# Mutating a nanobody against the Mcm6 winged-helix domain

The target is an Mcm6 C-terminal winged-helix domain-containing protein from Strongyloidea.

Target sequence: MIDPSKLKITFEKYKRLADMLVLHMRSDEEGVDEEEYEGVRQDSLIDWYLEMIEGDLESEEDLNIQRTICQRVIRRLVTEDHVLIEMDSDEKNPLLCVHPNYVVTDQ

Starting nanobody, numbered sequentially rather than by an antibody scheme: EVQLVESGGGLVQTGGSLRLSCTASGSISIFLLMGWYRQVPGTQYELVAGITRGGNTKYEDSVKGRFTISRDNAKNTLYLQMNSLKPEDTGMYYCAGFRPRRPPISWGQGTQVTVSS

Predicted complex (target, then binder):
């Protein structure tokens, strides 16, 4: 059971994580022909992130905390910031894409 | 540039049905996501239904069970079957297509749906 206080992050950390996810998704788009790109499942995106930070994780508790934080960031990117689009109704593992009008500014 | 043209709107009584069509001037396989949006005067656009190239669908809660979205890549056409229509469904309906790396979003000009009591 994760202590809710361990899930709080600053806006700066939120923005860094969000940018990592979006840039990865944009790179994934460019890695295939446009007509073959189908989006990214949420679990696959989270697994990629956890692999990227694997060297910083010290315990199974750290892993679960970081997974939960990533899930919350993705939800915010979908519901509040409208950076990501949920393309189906799979409540547990939605299919995601980056909004076509979104531009990552600071590269 | 793929053009999108909606048709099939009209005036219908409460409980009636309409089928909207959105015909593209080229292949719709270029769109990762296509959708129907609607706007009533004085409101923002709202997503009614969406469908991915792979056939995954999403519906706005108020239309679930009544509306069905489909796409026919061979005919380059997107459909919205609207059953059990309510006055609240009245609005201008737009077809839109999303390409993952290609802003802006492609939009049609709209087709009016009016549901009378």
């Amino acid at each position: 059971m994760i202590d809710p206080s361990k899930l709080k992050i600053t806006f700066e950390k939120y923005k860094r994580l969000a940018d990592m996810l979006v840039l990865h998704m944009r790179s994934d788009e460019e890695g295939v022909d446009e007509e073959e790109y189908e989006g990214v499942r949420q679990d696959s995106l989270i697994d990629w992130y956890l692999e990227m930070i694997e060297g910083d994780l010290e315990s199974e508790e750290d892993l679960n905390i970081q997974r939960t934080i990533c899930q919350r960031v993705i939800r915010r990117l979908v519901t509040e910031d409208h950076v990501l689009i949920e393309m189906d109704s799979d409540e547990k593992n939605p299919l995601l894409c980056v909004h076509p009008n979104y531009v990552v500014t600071d590269q | 540039e793929v053009q999108l043209v909606e048709s099939g709107g009209g005036l219908v009584q409460t409980g009636g049905s309409l089928r909207l069509s959105c015909t593209a001037s080229g292949s719709i396989s270029i769109f990762l996501l296509m959708g129907w949006y609607r706007q009533v005067p004085g409101t923002q656009y709202e997503l009614v239904a969406g469908i991915t190239r792979g056939g995954n669908t999403k519906y706005e809660d108020s239309v679930k069970g009544r509306f069905t979205i489909s796409r026919d890549n061979a005919k380059n056409t997107l459909y919205l079957q609207m059953n059990s229509l309510k006055p609240e469904d009245t609005g201008m309906y737009y077809c839109a297509g999303f390409r993952p790396r290609r802003p802006p979003i492609s939009w049609g000009q709209g087709t009016q749906v009016t549901v009378s009591s």

Every structure and outcome here is a computed prediction, and none rests on a binding measurement.

1. The first candidate carries Phe98Lys in CDR3, where the phenylalanine rests against the target's Ile85 and Pro100. Compared with the starting design, the mutation is predicted to be severely damaging. No reliable binding pose emerges, probably because a charged, flexible lysine is a poor substitute for a ring on this nonpolar patch.

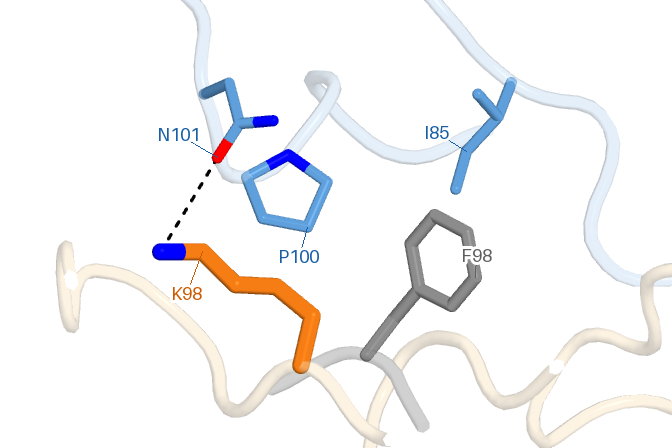
Phe98Lys, with the old side chain in gray, the new one in orange, and target Ile85, Pro100 and Asn101 in blue. The close-ups each come from a single predicted structure, whose polar contacts are dashed; the text follows the consensus of the predictions, so the two can differ.

2. Ile105Gln changes a CDR3 residue that also touches the target's Pro100. It is predicted to be harmful, and the starting design remains the current lead. Glutamine finds no lasting contact, and although binder Pro104 now meets target Asn101, binder Leu33 loses target Met87. A nonpolar side chain seems to suit the target's proline better than an amide does.

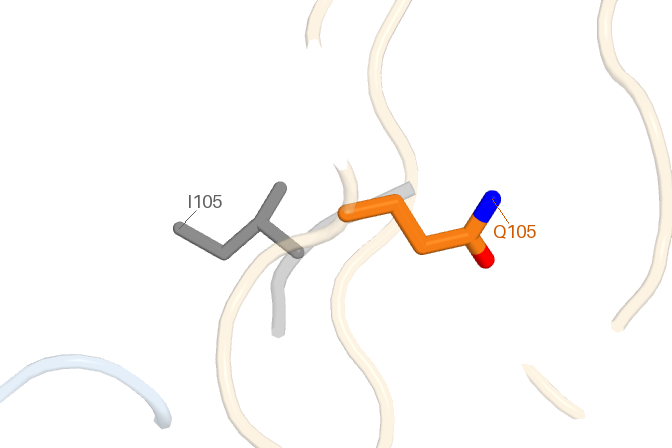
Ile105Gln, with the old binder superimposed on the new pose.

3. In CDR1, Leu32 nestles among the target's Tyr37, Glu38, Met87 and Cys97. Leu32Thr is predicted to be very harmful. The nanobody can no longer be placed with confidence, which suggests that threonine is too short or too polar to fill this site.

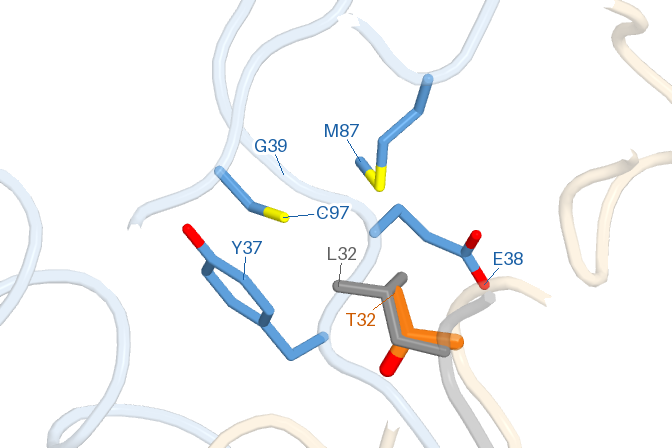
Leu32Thr among target Tyr37, Glu38, Gly39, Met87 and Cys97.

4. Leu33Phe alters the next CDR1 residue, which lies against target Met87. The mutation is predicted to be advantageous, and this candidate becomes the current lead. Phenylalanine keeps the contact, and its ring may offer the methionine a broader surface. CDR2 also adjusts: Asn56 meets target Leu95, Thr57 forms a backbone-to-backbone hydrogen bond with target Ser89, and Lys58 trades its hydrogen bond to the backbone of target Glu86 for packing against that residue.

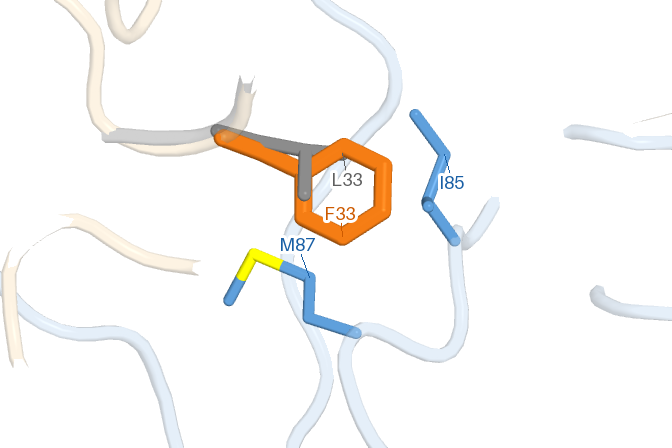
Leu33Phe beside target Ile85 and Met87.

5. Thr52Asn replaces a CDR2 threonine that touches target Met87. It is predicted to be tolerated, with no clear gain, so the current lead stands. Asparagine hydrogen-bonds to the Met87 backbone, and binder Thr57 gains a bond to target Ser89 as binder Tyr59 loses one. Binder Asn56 and Lys58 part from target Leu95 and Met87, respectively, so gains and losses may cancel.

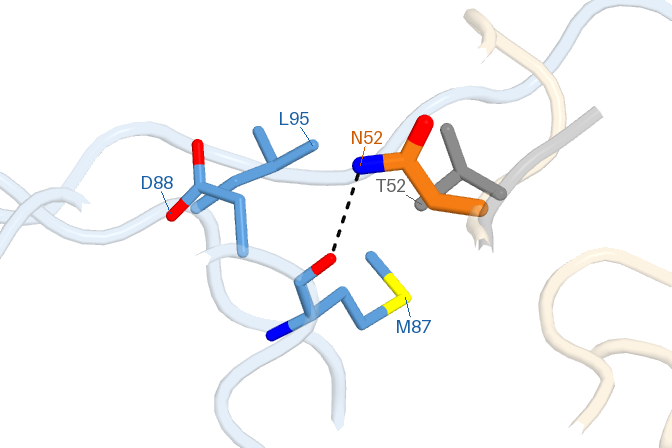
Thr52Asn near target Met87, Asp88 and Leu95.

6. The binder's own Pro100, in CDR3, sits against target Glu34 and Tyr37. Pro100Ser is predicted to be highly damaging and yields no dependable pose. Proline probably both shapes the loop and supplies a compact surface for the tyrosine, roles that serine would fill poorly.

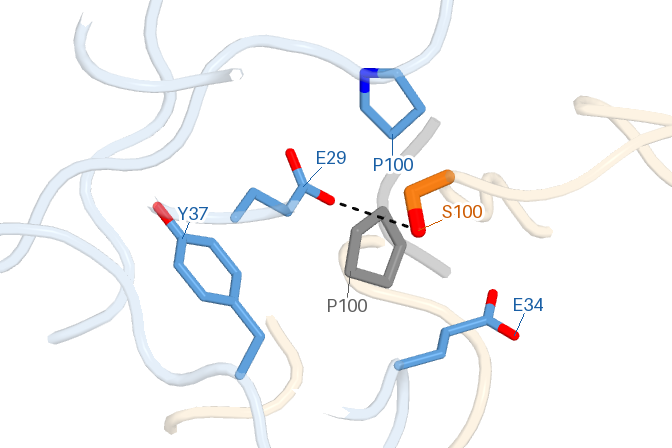
Binder mutation Pro100Ser with the target's Glu29, Glu34, Tyr37 and Pro100.

7. This candidate combines Thr52Asn, at the contact with target Met87, and Pro104Asp, at a CDR3 position that only grazes target Asn101. The pair is predicted to be helpful, and both mutations enter the current lead. The CDR2 changes of candidate 5 recur, and the backbones of binder Arg101 and Pro103 gain hydrogen bonds to target Glu29 and Asn101, respectively. Since Thr52Asn alone made little difference, the gain appears to need Asp104, either by itself or together with Asn52. The aspartate still hardly reaches Asn101, so it may act through the shape of the loop.

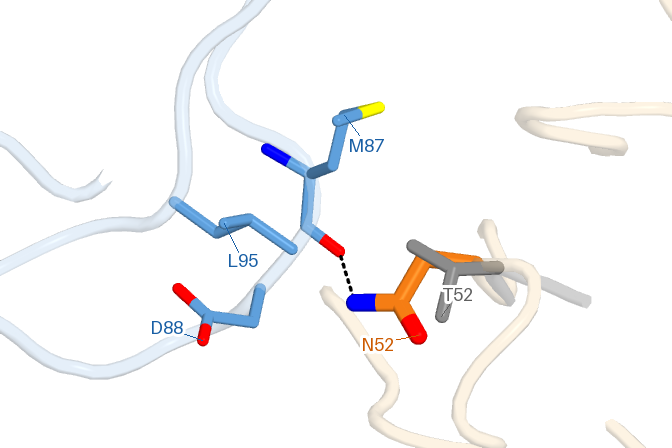
Thr52Asn, one mutation of the pair, with target Met87, Asp88 and Leu95.

8. Asn52His replaces the asparagine that hydrogen-bonds to the backbone of target Met87. Predicted to be advantageous, it joins Phe33 and Asp104 in the current lead. Histidine bonds instead to the backbone of target Glu38 and lies against Glu38, Met87 and Leu95, while binder Asn56 gains contact with target Asp88. The ring seems to combine packing and hydrogen bonding, whereas threonine and asparagine each supplied only one.

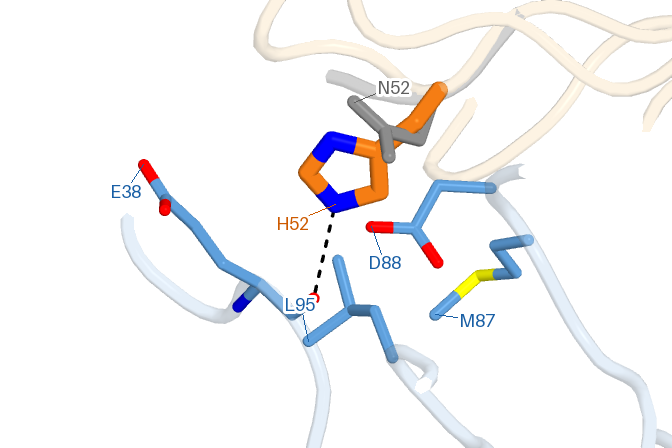
Asn52His among target Glu38, Met87, Asp88 and Leu95.

9. His52Leu puts a purely nonpolar side chain at that contact with target Glu38, Met87 and Leu95. The change is predicted to be severely harmful, leaving no trustworthy pose. Leucine's side chain cannot hydrogen-bond to the target backbone, but the original threonine managed without such a bond, so leucine's bulkier, branched shape may also be at fault.

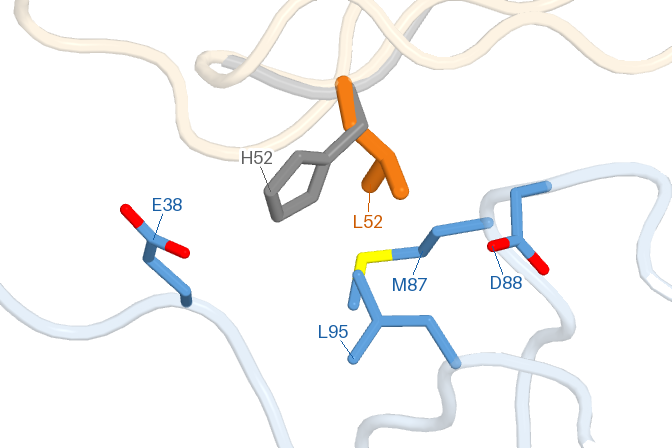
His52Leu superimposed on the earlier design's pose, with target Glu38, Met87, Asp88 and Leu95.

10. Two CDR3 prolines change in Pro100His and Pro103Trp. The first contacts target Glu29, Glu34 and Tyr37, and the second just brushes the target's Pro100 and Asn101. Together the mutations are predicted to be very damaging. Both new residues keep those neighbors, but binder Phe98 loses target Cys97, and binder Arg101 loses its backbone bond to target Glu29 and its contact with Glu30. The loop may be distorted, though neither mutation can be singled out.

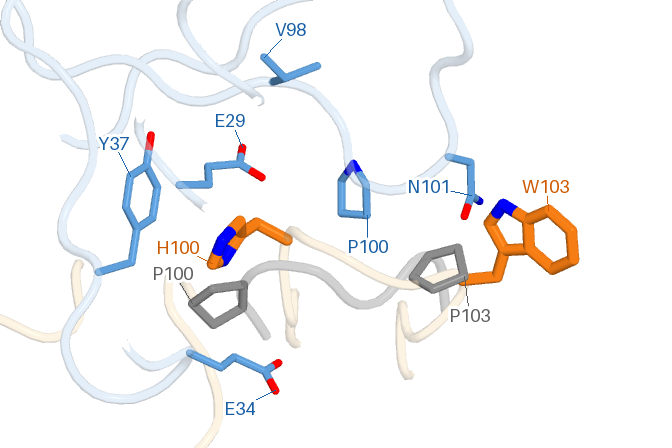
Binder mutations Pro100His and Pro103Trp with target Glu29, Glu34, Tyr37, Val98, Pro100 and Asn101.

11. Phe33Ala is paired with Arg53Lys. Phe33 leans on target Met87, while Arg53, in CDR2, touches target Glu35 and hydrogen-bonds to the backbones of Glu34 and Tyr37. The combination is predicted to be highly harmful. Alanine still reaches Met87, lysine bonds to the Glu35 backbone and touches target Glu38, and binder Arg99 adds packing against Glu34. The cost could lie in alanine's smaller surface, in lysine's failure to bridge two backbone sites, or in both.

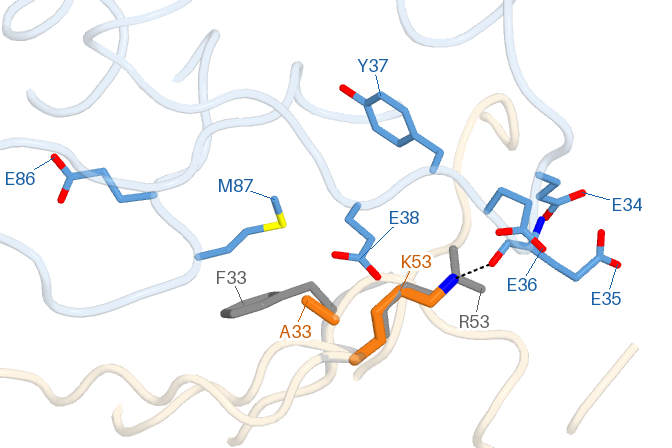
Phe33Ala and Arg53Lys with target Glu34 through Glu38, Glu86 and Met87.

12. Leu32Lys brings a positive charge to the site formed by target Tyr37, Glu38, Met87 and Cys97. It is predicted to be strongly damaging, and no convincing complex results. Despite the nearby glutamate, the site appears to need nonpolar packing more than a complementary charge.

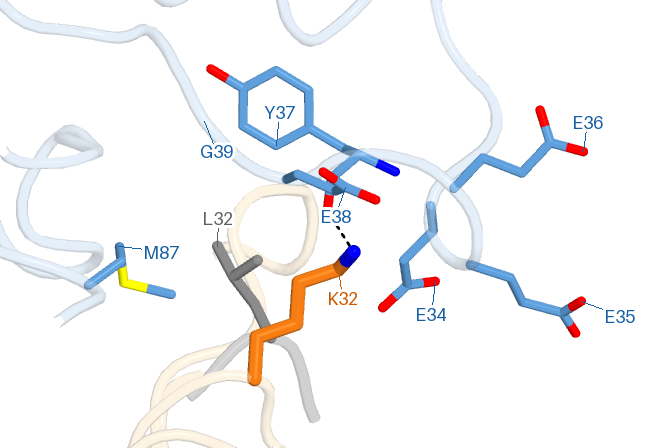
Leu32Lys with target Glu34 through Gly39 and Met87.

13. Arg102Tyr replaces a CDR3 arginine that forms a salt bridge with target Glu34. The swap is predicted to be harmless but brings no clear benefit, and it is not carried forward. Tyrosine rests against Glu34 instead. The lost bridge may be dispensable because binder Arg99 pairs with the same glutamate.

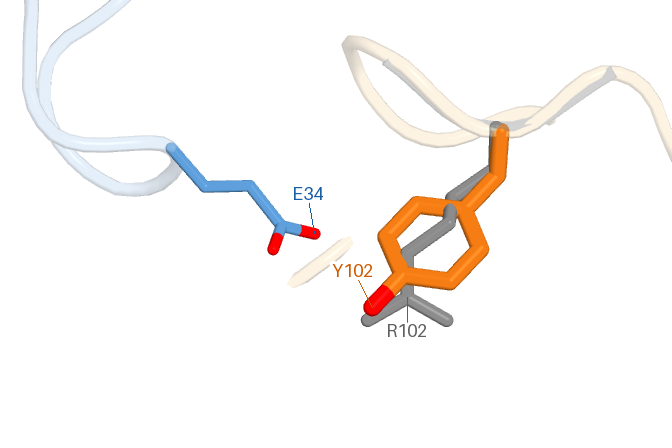
Arg102Tyr beside target Glu34.

14. Phe33Val and Arg53Ile replace the ring on target Met87 and the arginine bonded to the backbones of target Glu34 and Tyr37. This pairing is predicted to be very harmful, with the nanobody's placement left uncertain. Isoleucine cannot make arginine's hydrogen bonds and valine has less reach than phenylalanine. Either could explain the result, as neither is tested alone.

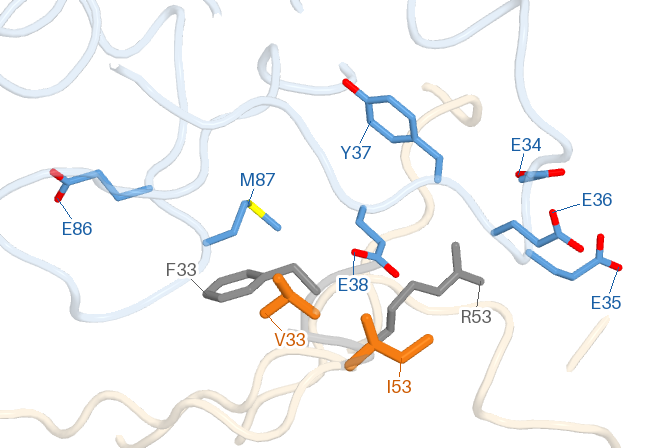
Phe33Val and Arg53Ile with target Glu34 through Glu38, Glu86 and Met87.

15. Leu32Asp places a short acidic side chain where leucine meets target Tyr37, Glu38, Met87 and Cys97. The mutation is predicted to be severely damaging. No credible pose is found, plausibly because aspartate gives up nonpolar packing and brings negative charge close to Glu38.

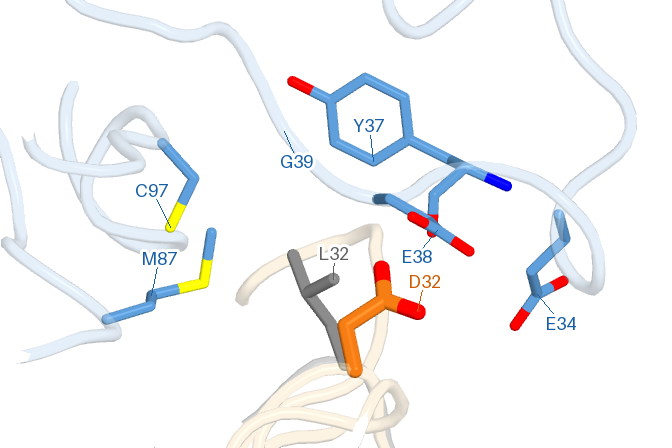
Leu32Asp superimposed on the earlier design's pose, with target Glu34, Tyr37, Glu38, Gly39, Met87 and Cys97.

16. Thr57Glu changes a CDR2 residue whose backbone hydrogen-bonds to target Ser89. It is predicted to be tolerated, with essentially no net effect, and the current lead keeps its threonine. The bonds persist, as expected of contacts made by the main chain. A salt bridge appears between binder Lys64 and target Glu91 without evident benefit.

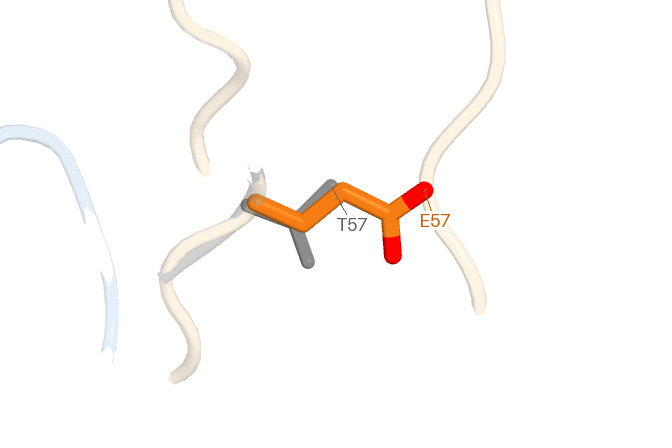
Close-up of Thr57Glu in the binder.

The best design overall is candidate 8, which differs from the start by Leu33Phe, Thr52His and Pro104Asp. Together these mutations are predicted to be strongly advantageous, and the interface is modelled with confidence.

Final sequence: EVQLVESGGGLVQTGGSLRLSCTASGSISIFLFMGWYRQVPGTQYELVAGIHRGGNTKYEDSVKGRFTISRDNAKNTLYLQMNSLKPEDTGMYYCAGFRPRRPDISWGQGTQVTVSS

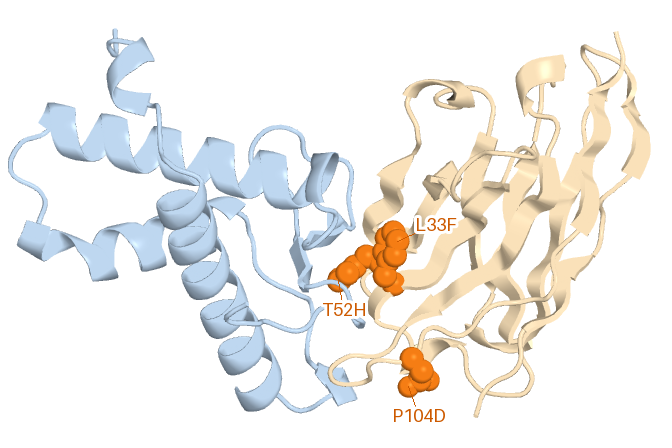
The final complex, with the target in pale blue, the binder in pale orange, and side chains that differ from the start as orange spheres.

Against this target, the predictions favor a binder that surrounds the target's Met87 with leucine at position 32, phenylalanine at 33 and histidine at 52, the last also bonding to the target backbone. They favor nonpolar side chains, Phe98 and Ile105, against the target's Pro100, and a proline at binder position 100 against target Tyr37. Arg53 appears worth keeping for its bonds to the target backbone, although it changes only alongside position 33. Asp104 seems to help indirectly, while positions 57 and 102 each accept the one alternative tried.

The predictions disfavor polar or charged residues at binder position 32, leucine at 52, lysine at 98, serine at 100, glutamine at 105, and bulky replacements of Pro100 and Pro103 together. Although the target site is rich in acidic residues, positive charge is predicted to be a poor trade for the nonpolar contacts at binder positions 32 and 98.